A nanobody against the UPF0102 protein HMPREF0389_00132

The starting design is a nanobody of 119 residues, and modelling finds no settled way for it to sit on its target, the UPF0102 protein HMPREF0389_00132. However believable they seem, the structures and binding effects described here are all computed, and none is measured.

Target sequence: MKNTKQLGNFGETEASNYLKSKRYVILDRNFRIRQGEIDIIALQQNILCFIEVKTRKNSDFGLACEAVNYKKQQKIRFVASVYLSTHKIKYKEIRFDVIEIYTDTQEIIHLENTF

Starting nanobody: QVQLQESGGGLVQPGGSLRLSCAASGFTFSKRIMYWVRQAPEKGLEWVSTIERGGDRAYYKDSVKGRFTVSRDNAKNTLYLQMNSLKPEDAAQYYCATLRFFGSNDEYRGQGTQVTVSS

Residues are numbered sequentially along each chain, with no antibody numbering scheme. CDR1, CDR2 and CDR3 are the nanobody's variable loops. Each round mutates the parent sequence, meaning the best design so far.

Round 1 makes R53N in CDR2 and F102L in CDR3, removing a positive charge and an aromatic ring. With the parent's placement uncertain, neither old residue has identifiable partners. Computed binding goes down, and the starting design remains the parent sequence. The variant cannot be placed reliably either, so no contact explains the decline.

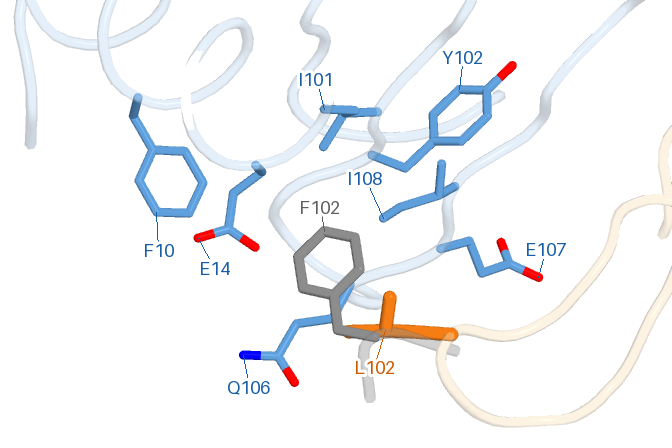
F102L near target Phe10, Glu14 and Ile108, with the old side chain gray, the new one orange and target residues blue. Only one of the repeated predictions is pictured each time, with dashes for its possible hydrogen bonds; only those that persist from model to model count as bonds in the text.

Round 2 combines E52L, which makes an acidic CDR2 position hydrophobic, with F102K, which puts a positive charge in CDR3. What the binder's Glu52 and Phe102 touch is unknown. The pair is predicted to weaken binding and is dropped, with the nanobody's position still unresolved.

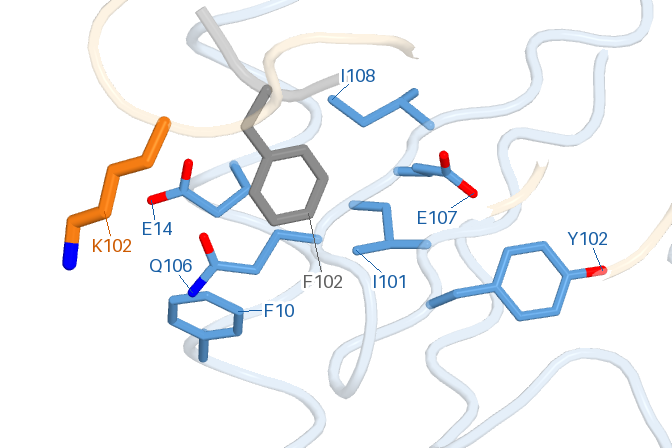
F102K beside target Phe10, Glu14, Gln106 and Ile108.

In round 3, R53S and R100S exchange two long, charged side chains, neither with known partners, for small polar ones. Predicted affinity is lower, and the parent stands. Shedding positive charge in this way does not produce a defined complex.

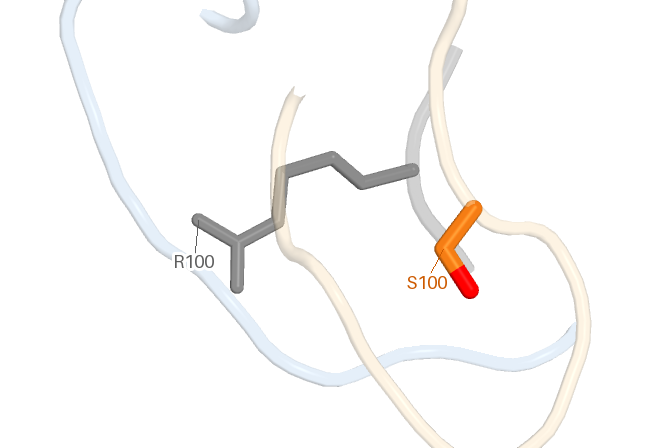
R100S, with the parent overlaid on the variant's pose and no target residue near enough to draw.

Round 4 reaches all three loops with Y35R, R57P and F101Y, again at residues whose contacts cannot be assigned. The set is predicted to destabilize the complex and is discarded. No dependable structure emerges to show whether the relocated charge, the rigid proline or the added hydroxyl matters.

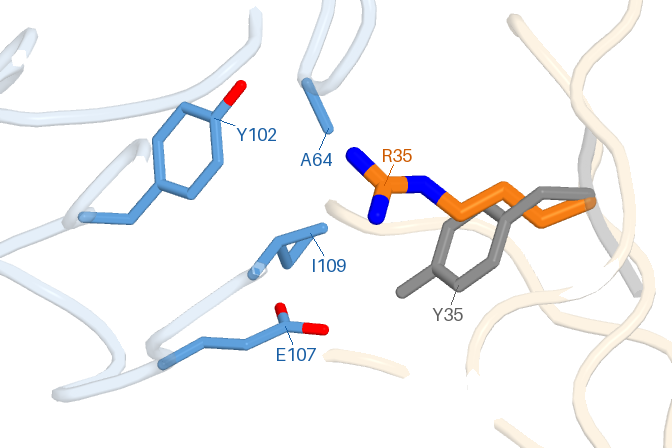
Y35R near target Ala64, Tyr102, Glu107 and Ile109, with the parent overlaid on the variant's pose.

Round 5 introduces I33N and Y35I in CDR1 and F102R in CDR3, making the loops more polar overall. The old side chains have no established partners. Computed binding falls, so the parent is unchanged. The variant's orientation is also uncertain, leaving the cause open.

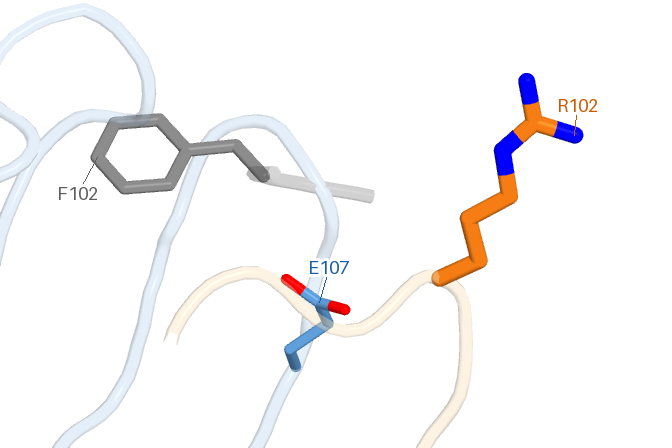
F102R near target Glu107, with the parent overlaid on the variant's pose.

Round 6 pairs E52S with R100I, replacing two charged residues of unknown contacts with a small polar one and a branched hydrophobic one. The mutations are predicted to strengthen binding, and both enter the parent sequence. The nanobody now takes a defined position, in which its Ile100 forms a backbone-to-backbone hydrogen bond with Ile108 on a target strand, while its Ser52 makes no lasting contact. Isoleucine favors an extended backbone, which may help CDR3 line up along that strand. Removing the binder's Glu52 could also ease repulsion from acidic target residues, and the two effects cannot be separated.

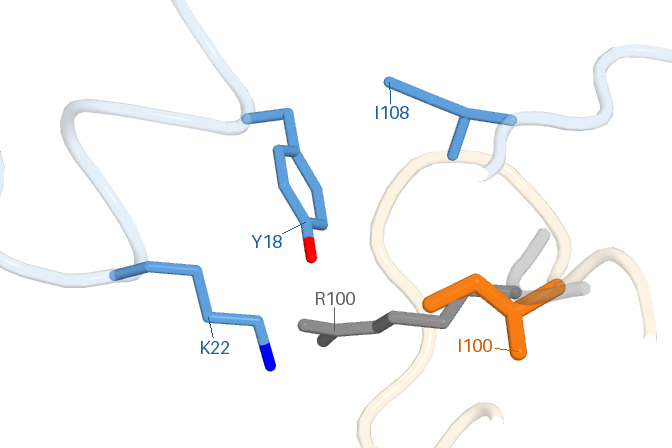
R100I with target Tyr18, Lys22 and Ile108.

Round 7 tests I33A and T50N. In the parent, Ile33 of CDR1 rests against target Ser59, and Thr50 of CDR2 grazes target Cys65. Predicted affinity is lower, and neither mutation is kept. The variant loses the defined placement, perhaps because both substitutions take nonpolar surface away from this stretch of the target.

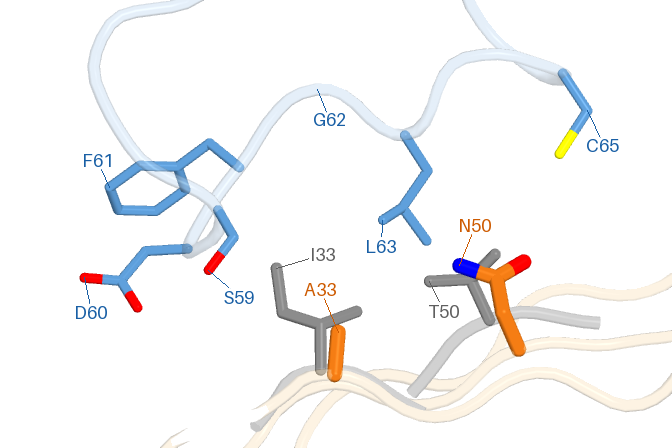
I33A and T50N beside target Ser59, Phe61, Leu63 and Cys65.

Round 8 brings together S52L, F101R and F102N. The binder's Ser52 has no regular partner, and its Phe101 lies against target Glu107. Its Phe102 nestles among target Phe10, Glu14, Ile101, Gln106, Glu107 and Ile108, and shares a main-chain hydrogen bond with that glutamine. Computed binding goes down sharply, and the parent is retained. The variant has no reliable placement. Replacing neighboring aromatic rings with polar groups probably strips CDR3 of useful packing, although the leucine may contribute too.

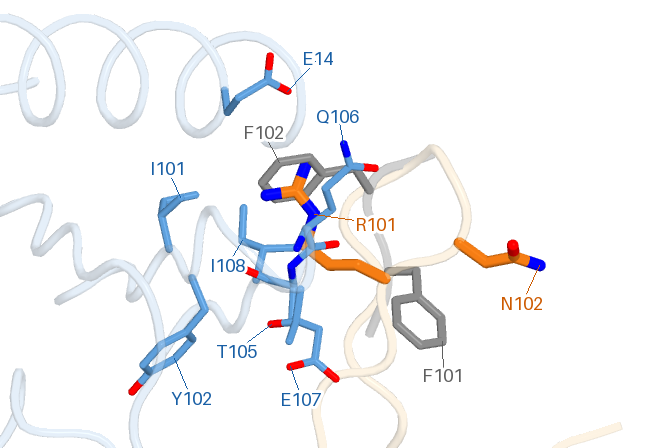
F102N and F101R, overlaid on the parent's pose, near target Glu14, Gln106, Glu107 and Ile108.

Round 9 stays within CDR2, with S52G and R57E. The binder's Ser52 makes no persistent contact, and its Arg57 just brushes target Phe61. The pair is predicted to destabilize the complex greatly and is set aside. No clear binding mode remains, and such light contacts do not explain so large a loss. Glycine may loosen the loop, or the new glutamate may be repelled by target Asp60.

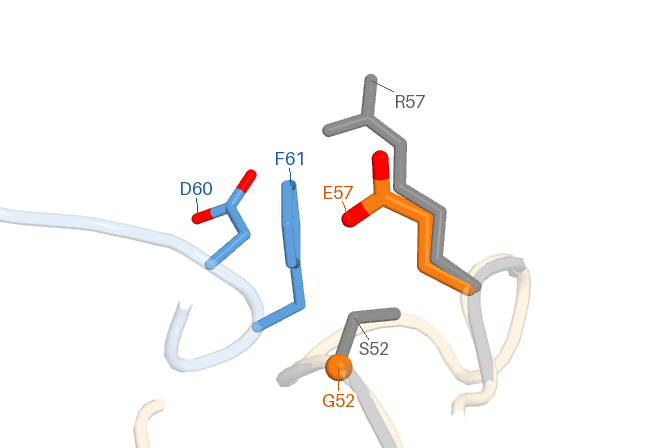
R57E and S52G, overlaid on the parent's pose, near target Asp60 and Phe61.

Round 10 makes A58T and L99P. Ala58 in CDR2 does not engage the target, whereas Leu99 in CDR3 lies against target Tyr102, Glu107 and Ile109. Predicted affinity is much lower, so the parent carries on. The variant cannot be positioned with confidence. Threonine adds branching and proline restricts the backbone, so either could reshape a loop in this sequence, but the round does not tell them apart.

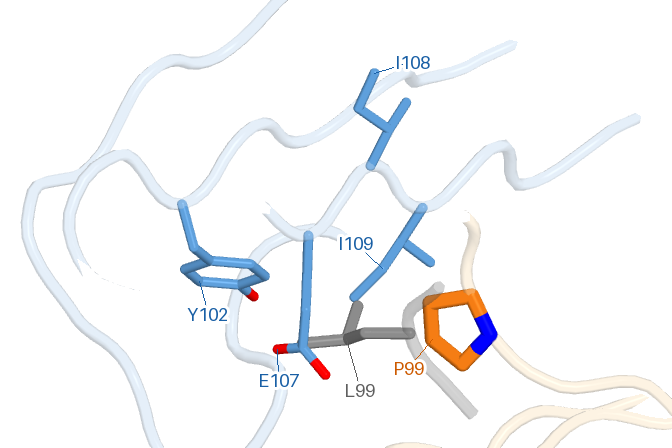
L99P against target Tyr102, Glu107, Ile108 and Ile109.

Round 11 alters CDR3 with A97M, F102T and E107R. The binder's Ala97 and Glu107 lightly touch target Ile109 and Lys22, respectively, and its Phe102 fills the patch around target Phe10 and Ile108. These mutations are predicted to weaken binding severely and are dropped. With no dependable structure, the likely reasons are that threonine is too small and polar for the patch and that arginine brings a like charge toward target Lys22. Methionine may add crowding.

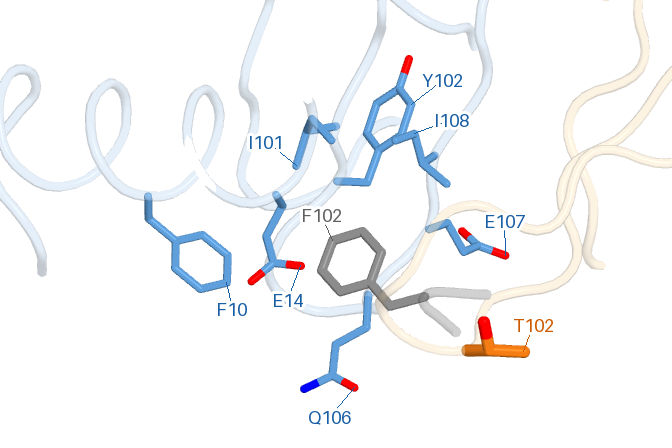
F102T, overlaid on the parent's pose, among target Phe10, Glu14, Ile101 and Ile108.

In round 12 the mutations are Y59N and E107Y. Tyr59 of CDR2 both leans on and hydrogen-bonds to target Glu66, while the binder's Glu107 sits just within reach of target Lys22. Computed binding drops steeply, leaving the parent in place. The variant's contacts are unresolved. Asparagine is probably too short to stand in for tyrosine, and losing the negative charge near the lysine may add to the cost.

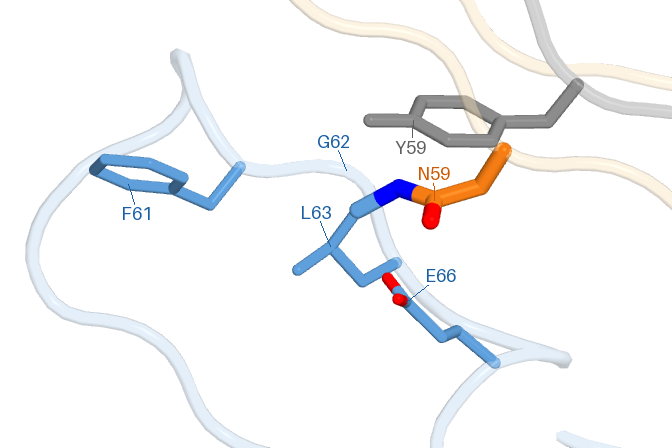
Y59N near target Phe61, Gly62, Leu63 and Glu66.

Round 13 installs two tyrosines, I33Y and S52Y, where the binder's Ile33 meets target Ser59 and its Ser52 has no consistent partner. Predicted affinity is far lower, and the pair is not carried forward. The nanobody no longer settles in one orientation, possibly because there is too little room for two large rings beside the target loop.

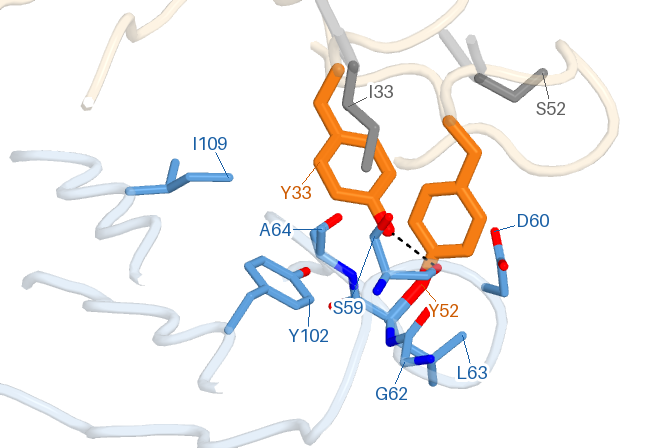
I33Y and S52Y with target Ser59, Asp60, Leu63, Tyr102 and Ile109.

Round 14 applies R53K and F102V. The binder's Arg53 forms a salt bridge with target Asp60 and a hydrogen bond to the backbone of target Ser59, and its Phe102 occupies the patch by target Phe10. The changes are predicted to destabilize the complex markedly, and the parent stays. Although charge and hydrophobic character are preserved, the defined placement is lost. Shape may be the reason, since lysine lacks arginine's flat array of hydrogen-bond donors and valine has much less reach than phenylalanine.

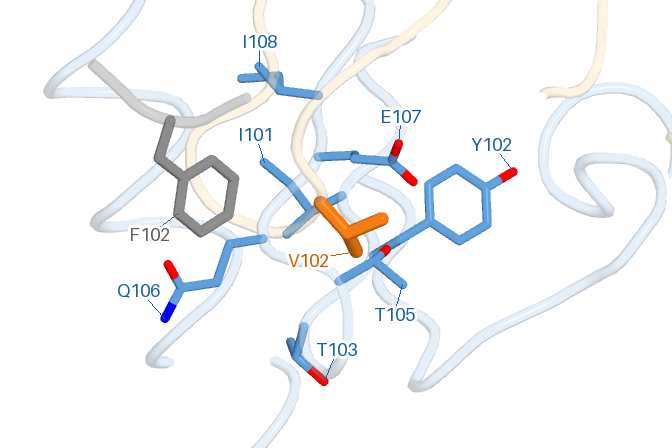
F102V, overlaid on the parent's pose, near target Ile101, Gln106, Glu107 and Ile108.

Round 15 couples Y35E with S52T. Tyr35 of CDR1 covers target Ile109 and Leu111, while the binder's Ser52 has no steady partner. Computed binding goes down a long way, and both mutations are discarded. The new contacts cannot be determined, but a carboxylate would be costly to bury against two aliphatic side chains. Threonine cannot be cleared, because every variant that replaces Ser52 has fared badly, always alongside other mutations.

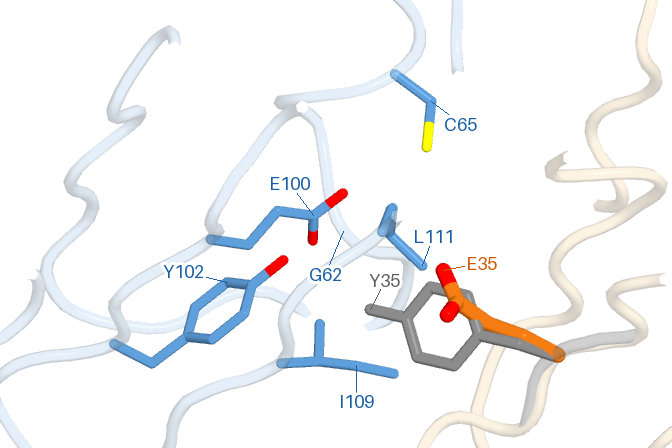
Y35E, overlaid on the parent's pose, near target Glu100, Tyr102, Ile109 and Leu111.

Round 16 changes the far end of CDR3 with N105Y and E107D. The binder's Asn105 has no lasting contact, and its Glu107 only skims target Lys22. Predicted affinity is higher, and this variant becomes the parent sequence.

The new Tyr105 lies against Asn17, Tyr18 and Ser21 of a target helix and reaches target Ile108. It hydrogen-bonds to target Glu14 and, through its backbone, to target Lys22, which the binder's Asp107 touches only lightly. Elsewhere, binder Ile33 gains contact with target Ile109, and framework Trp47 makes a main-chain hydrogen bond with target Glu112. Binder Arg53 switches its salt bridge from target Asp60 to target Glu107, and binder Leu99 leaves target Tyr102. The tyrosine's added coverage of the helix is the likeliest source of the gain, though it is not tested apart from the aspartate.

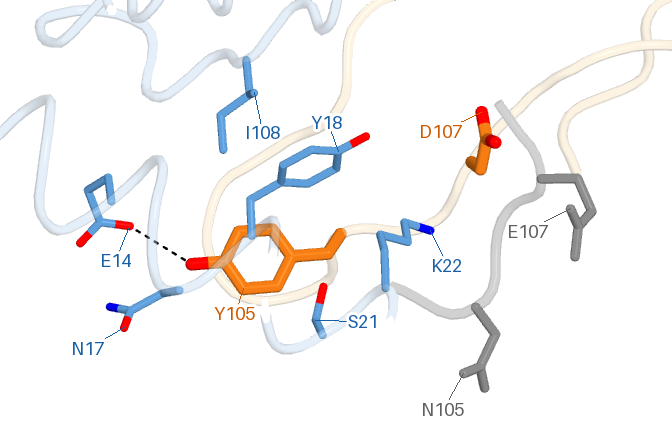
N105Y and E107D by target Glu14, Asn17, Tyr18, Ser21 and Lys22, with the parent overlaid on the variant's pose.

Round 17 adds a hydroxyl to one ring and removes it from another, through F102Y and Y105F. The binder's Phe102 sits among target Phe10, Ile101 and Ile108, and its Tyr105 lines the helix and bonds to target Glu14. The exchange is predicted to weaken binding greatly and is not kept. No trustworthy placement survives. A hydroxyl at binder position 102 may be hard to accommodate in a largely nonpolar patch, and phenylalanine at 105 cannot supply the side-chain hydrogen bond.

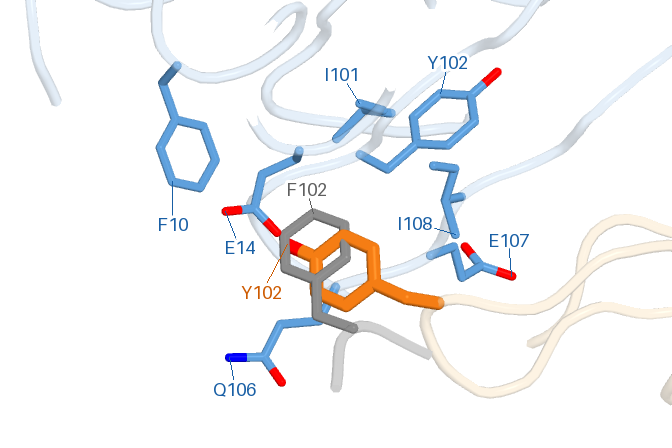
F102Y among target Phe10, Glu14, Ile101 and Ile108.

Round 18 combines L99P, F102L and S104N in CDR3. The binder's Leu99 rests on target Glu107 and Ile109, its Phe102 fills the patch between helix and strand, and its Ser104 has no regular partner. Together the mutations are predicted to stabilize the complex, and all three join the parent sequence.

The binder's Pro99 keeps the contacts of the leucine it replaces, and its Asn104 remains unengaged. Its Leu102 still meets target Phe10, Glu14, Gln106 and Ile108 and preserves the main-chain bond, though it no longer reaches target Ile101 or Glu107. Binder Arg32 takes over from Arg53 in the salt bridge with target Glu107. Binder Tyr105 loses its contact with target Ile108 and its hydrogen bond to target Glu14, which suggests that this bond is dispensable. Proline may hold the loop in a suitable shape, but the contacts do not clearly explain the gain. L99P and F102L each appeared earlier in a variant that fared worse, so their companions or the surrounding sequence probably matter.

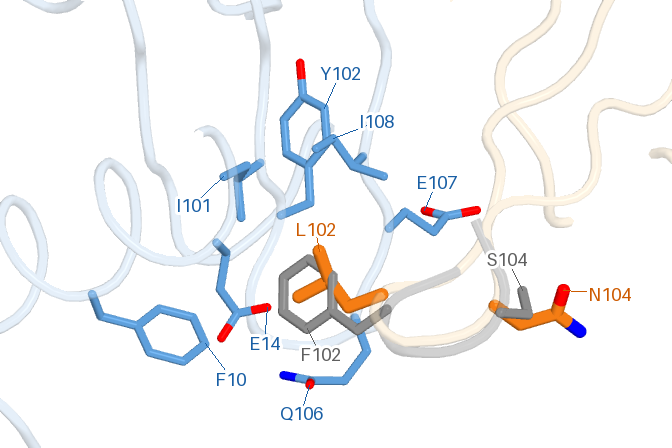
F102L and S104N with target Phe10, Glu14, Gln106 and Ile108.

Round 19 makes I33S and R53V. In the parent, Ile33 lies against target Leu63, Tyr102 and Ile109, and Arg53 is once again paired with target Asp60. Computed binding goes down, and the parent is retained. The binder's Ser33 keeps only a glancing contact with target Ile109, and its Val53 finds no stable partner. The lost hydrophobic packing and the lost salt bridge are both plausible causes.

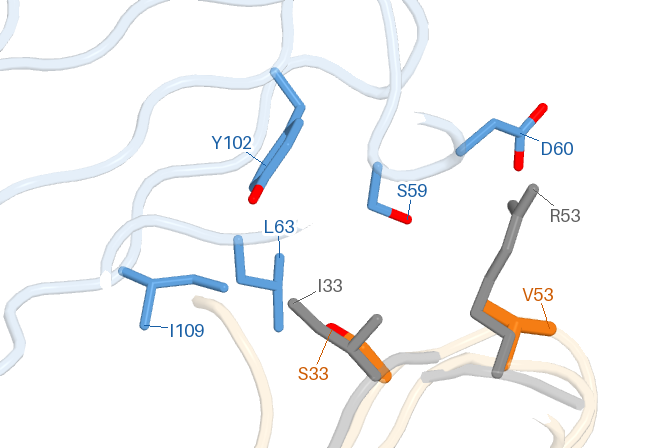
I33S and R53V near target Ser59, Asp60, Leu63, Tyr102 and Ile109.

The best design overall comes from round 18 and carries E52S, L99P, R100I, F102L, S104N, N105Y and E107D. Its predicted affinity is far higher than that of the starting design, although the interface is modelled with only moderate confidence.

Final nanobody: QVQLQESGGGLVQPGGSLRLSCAASGFTFSKRIMYWVRQAPEKGLEWVSTISRGGDRAYYKDSVKGRFTVSRDNAKNTLYLQMNSLKPEDAAQYYCATPIFLGNYDDYRGQGTQVTVSS

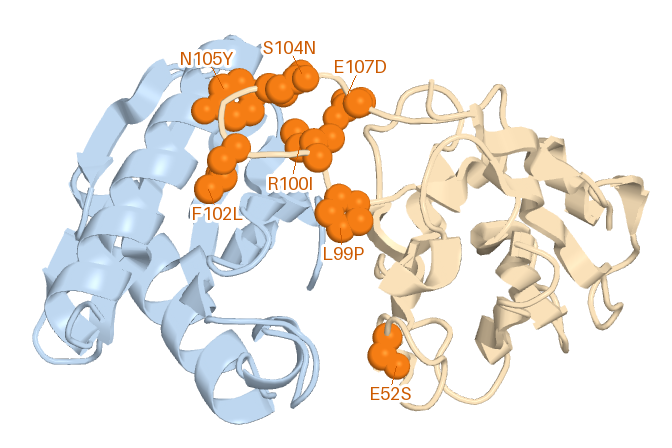
The whole final complex, with the target pale blue, the binder pale orange and the side chains that differ from the start as orange spheres.

Against this target, the predictions favor a CDR3 that pairs its backbone with the strand at target Gln106 and Ile108 and surrounds that pairing with nonpolar side chains. In the binder, these are Pro99 against target Glu107 and Ile109, Ile100 against target Tyr18 and Ile108, Phe101 against target Glu107, and leucine or phenylalanine at 102 by target Phe10. A tyrosine at binder position 105 extends the interface over the helix, and an aspartate at 107 forms a salt bridge with target Lys22.

Around that core, the favored binder has hydrophobic Ile33 and aromatic Tyr35 covering the surface around target Ile109. Its Arg32 and Arg53 complement target Glu107 and Asp60, and its Arg57 bonds to the backbone of that aspartate. Its Thr50 and Tyr59 meet target Leu63, and the tyrosine also hydrogen-bonds to target Glu66. Framework residues Leu45, Glu46, Trp47 and Lys61 engage the target from Leu111 to Thr114.

The predictions disfavor variants with polar, charged or short side chains at binder position 102, or with replacements for the binder's Ile33, Tyr35, Ser52, Arg53, Arg57 or Tyr59. They also disfavor those that lose the acid facing target Lys22. Because every round changes several residues at once, these preferences apply most securely to the combinations tried, and a mutation from a discarded variant may still suit a different parent.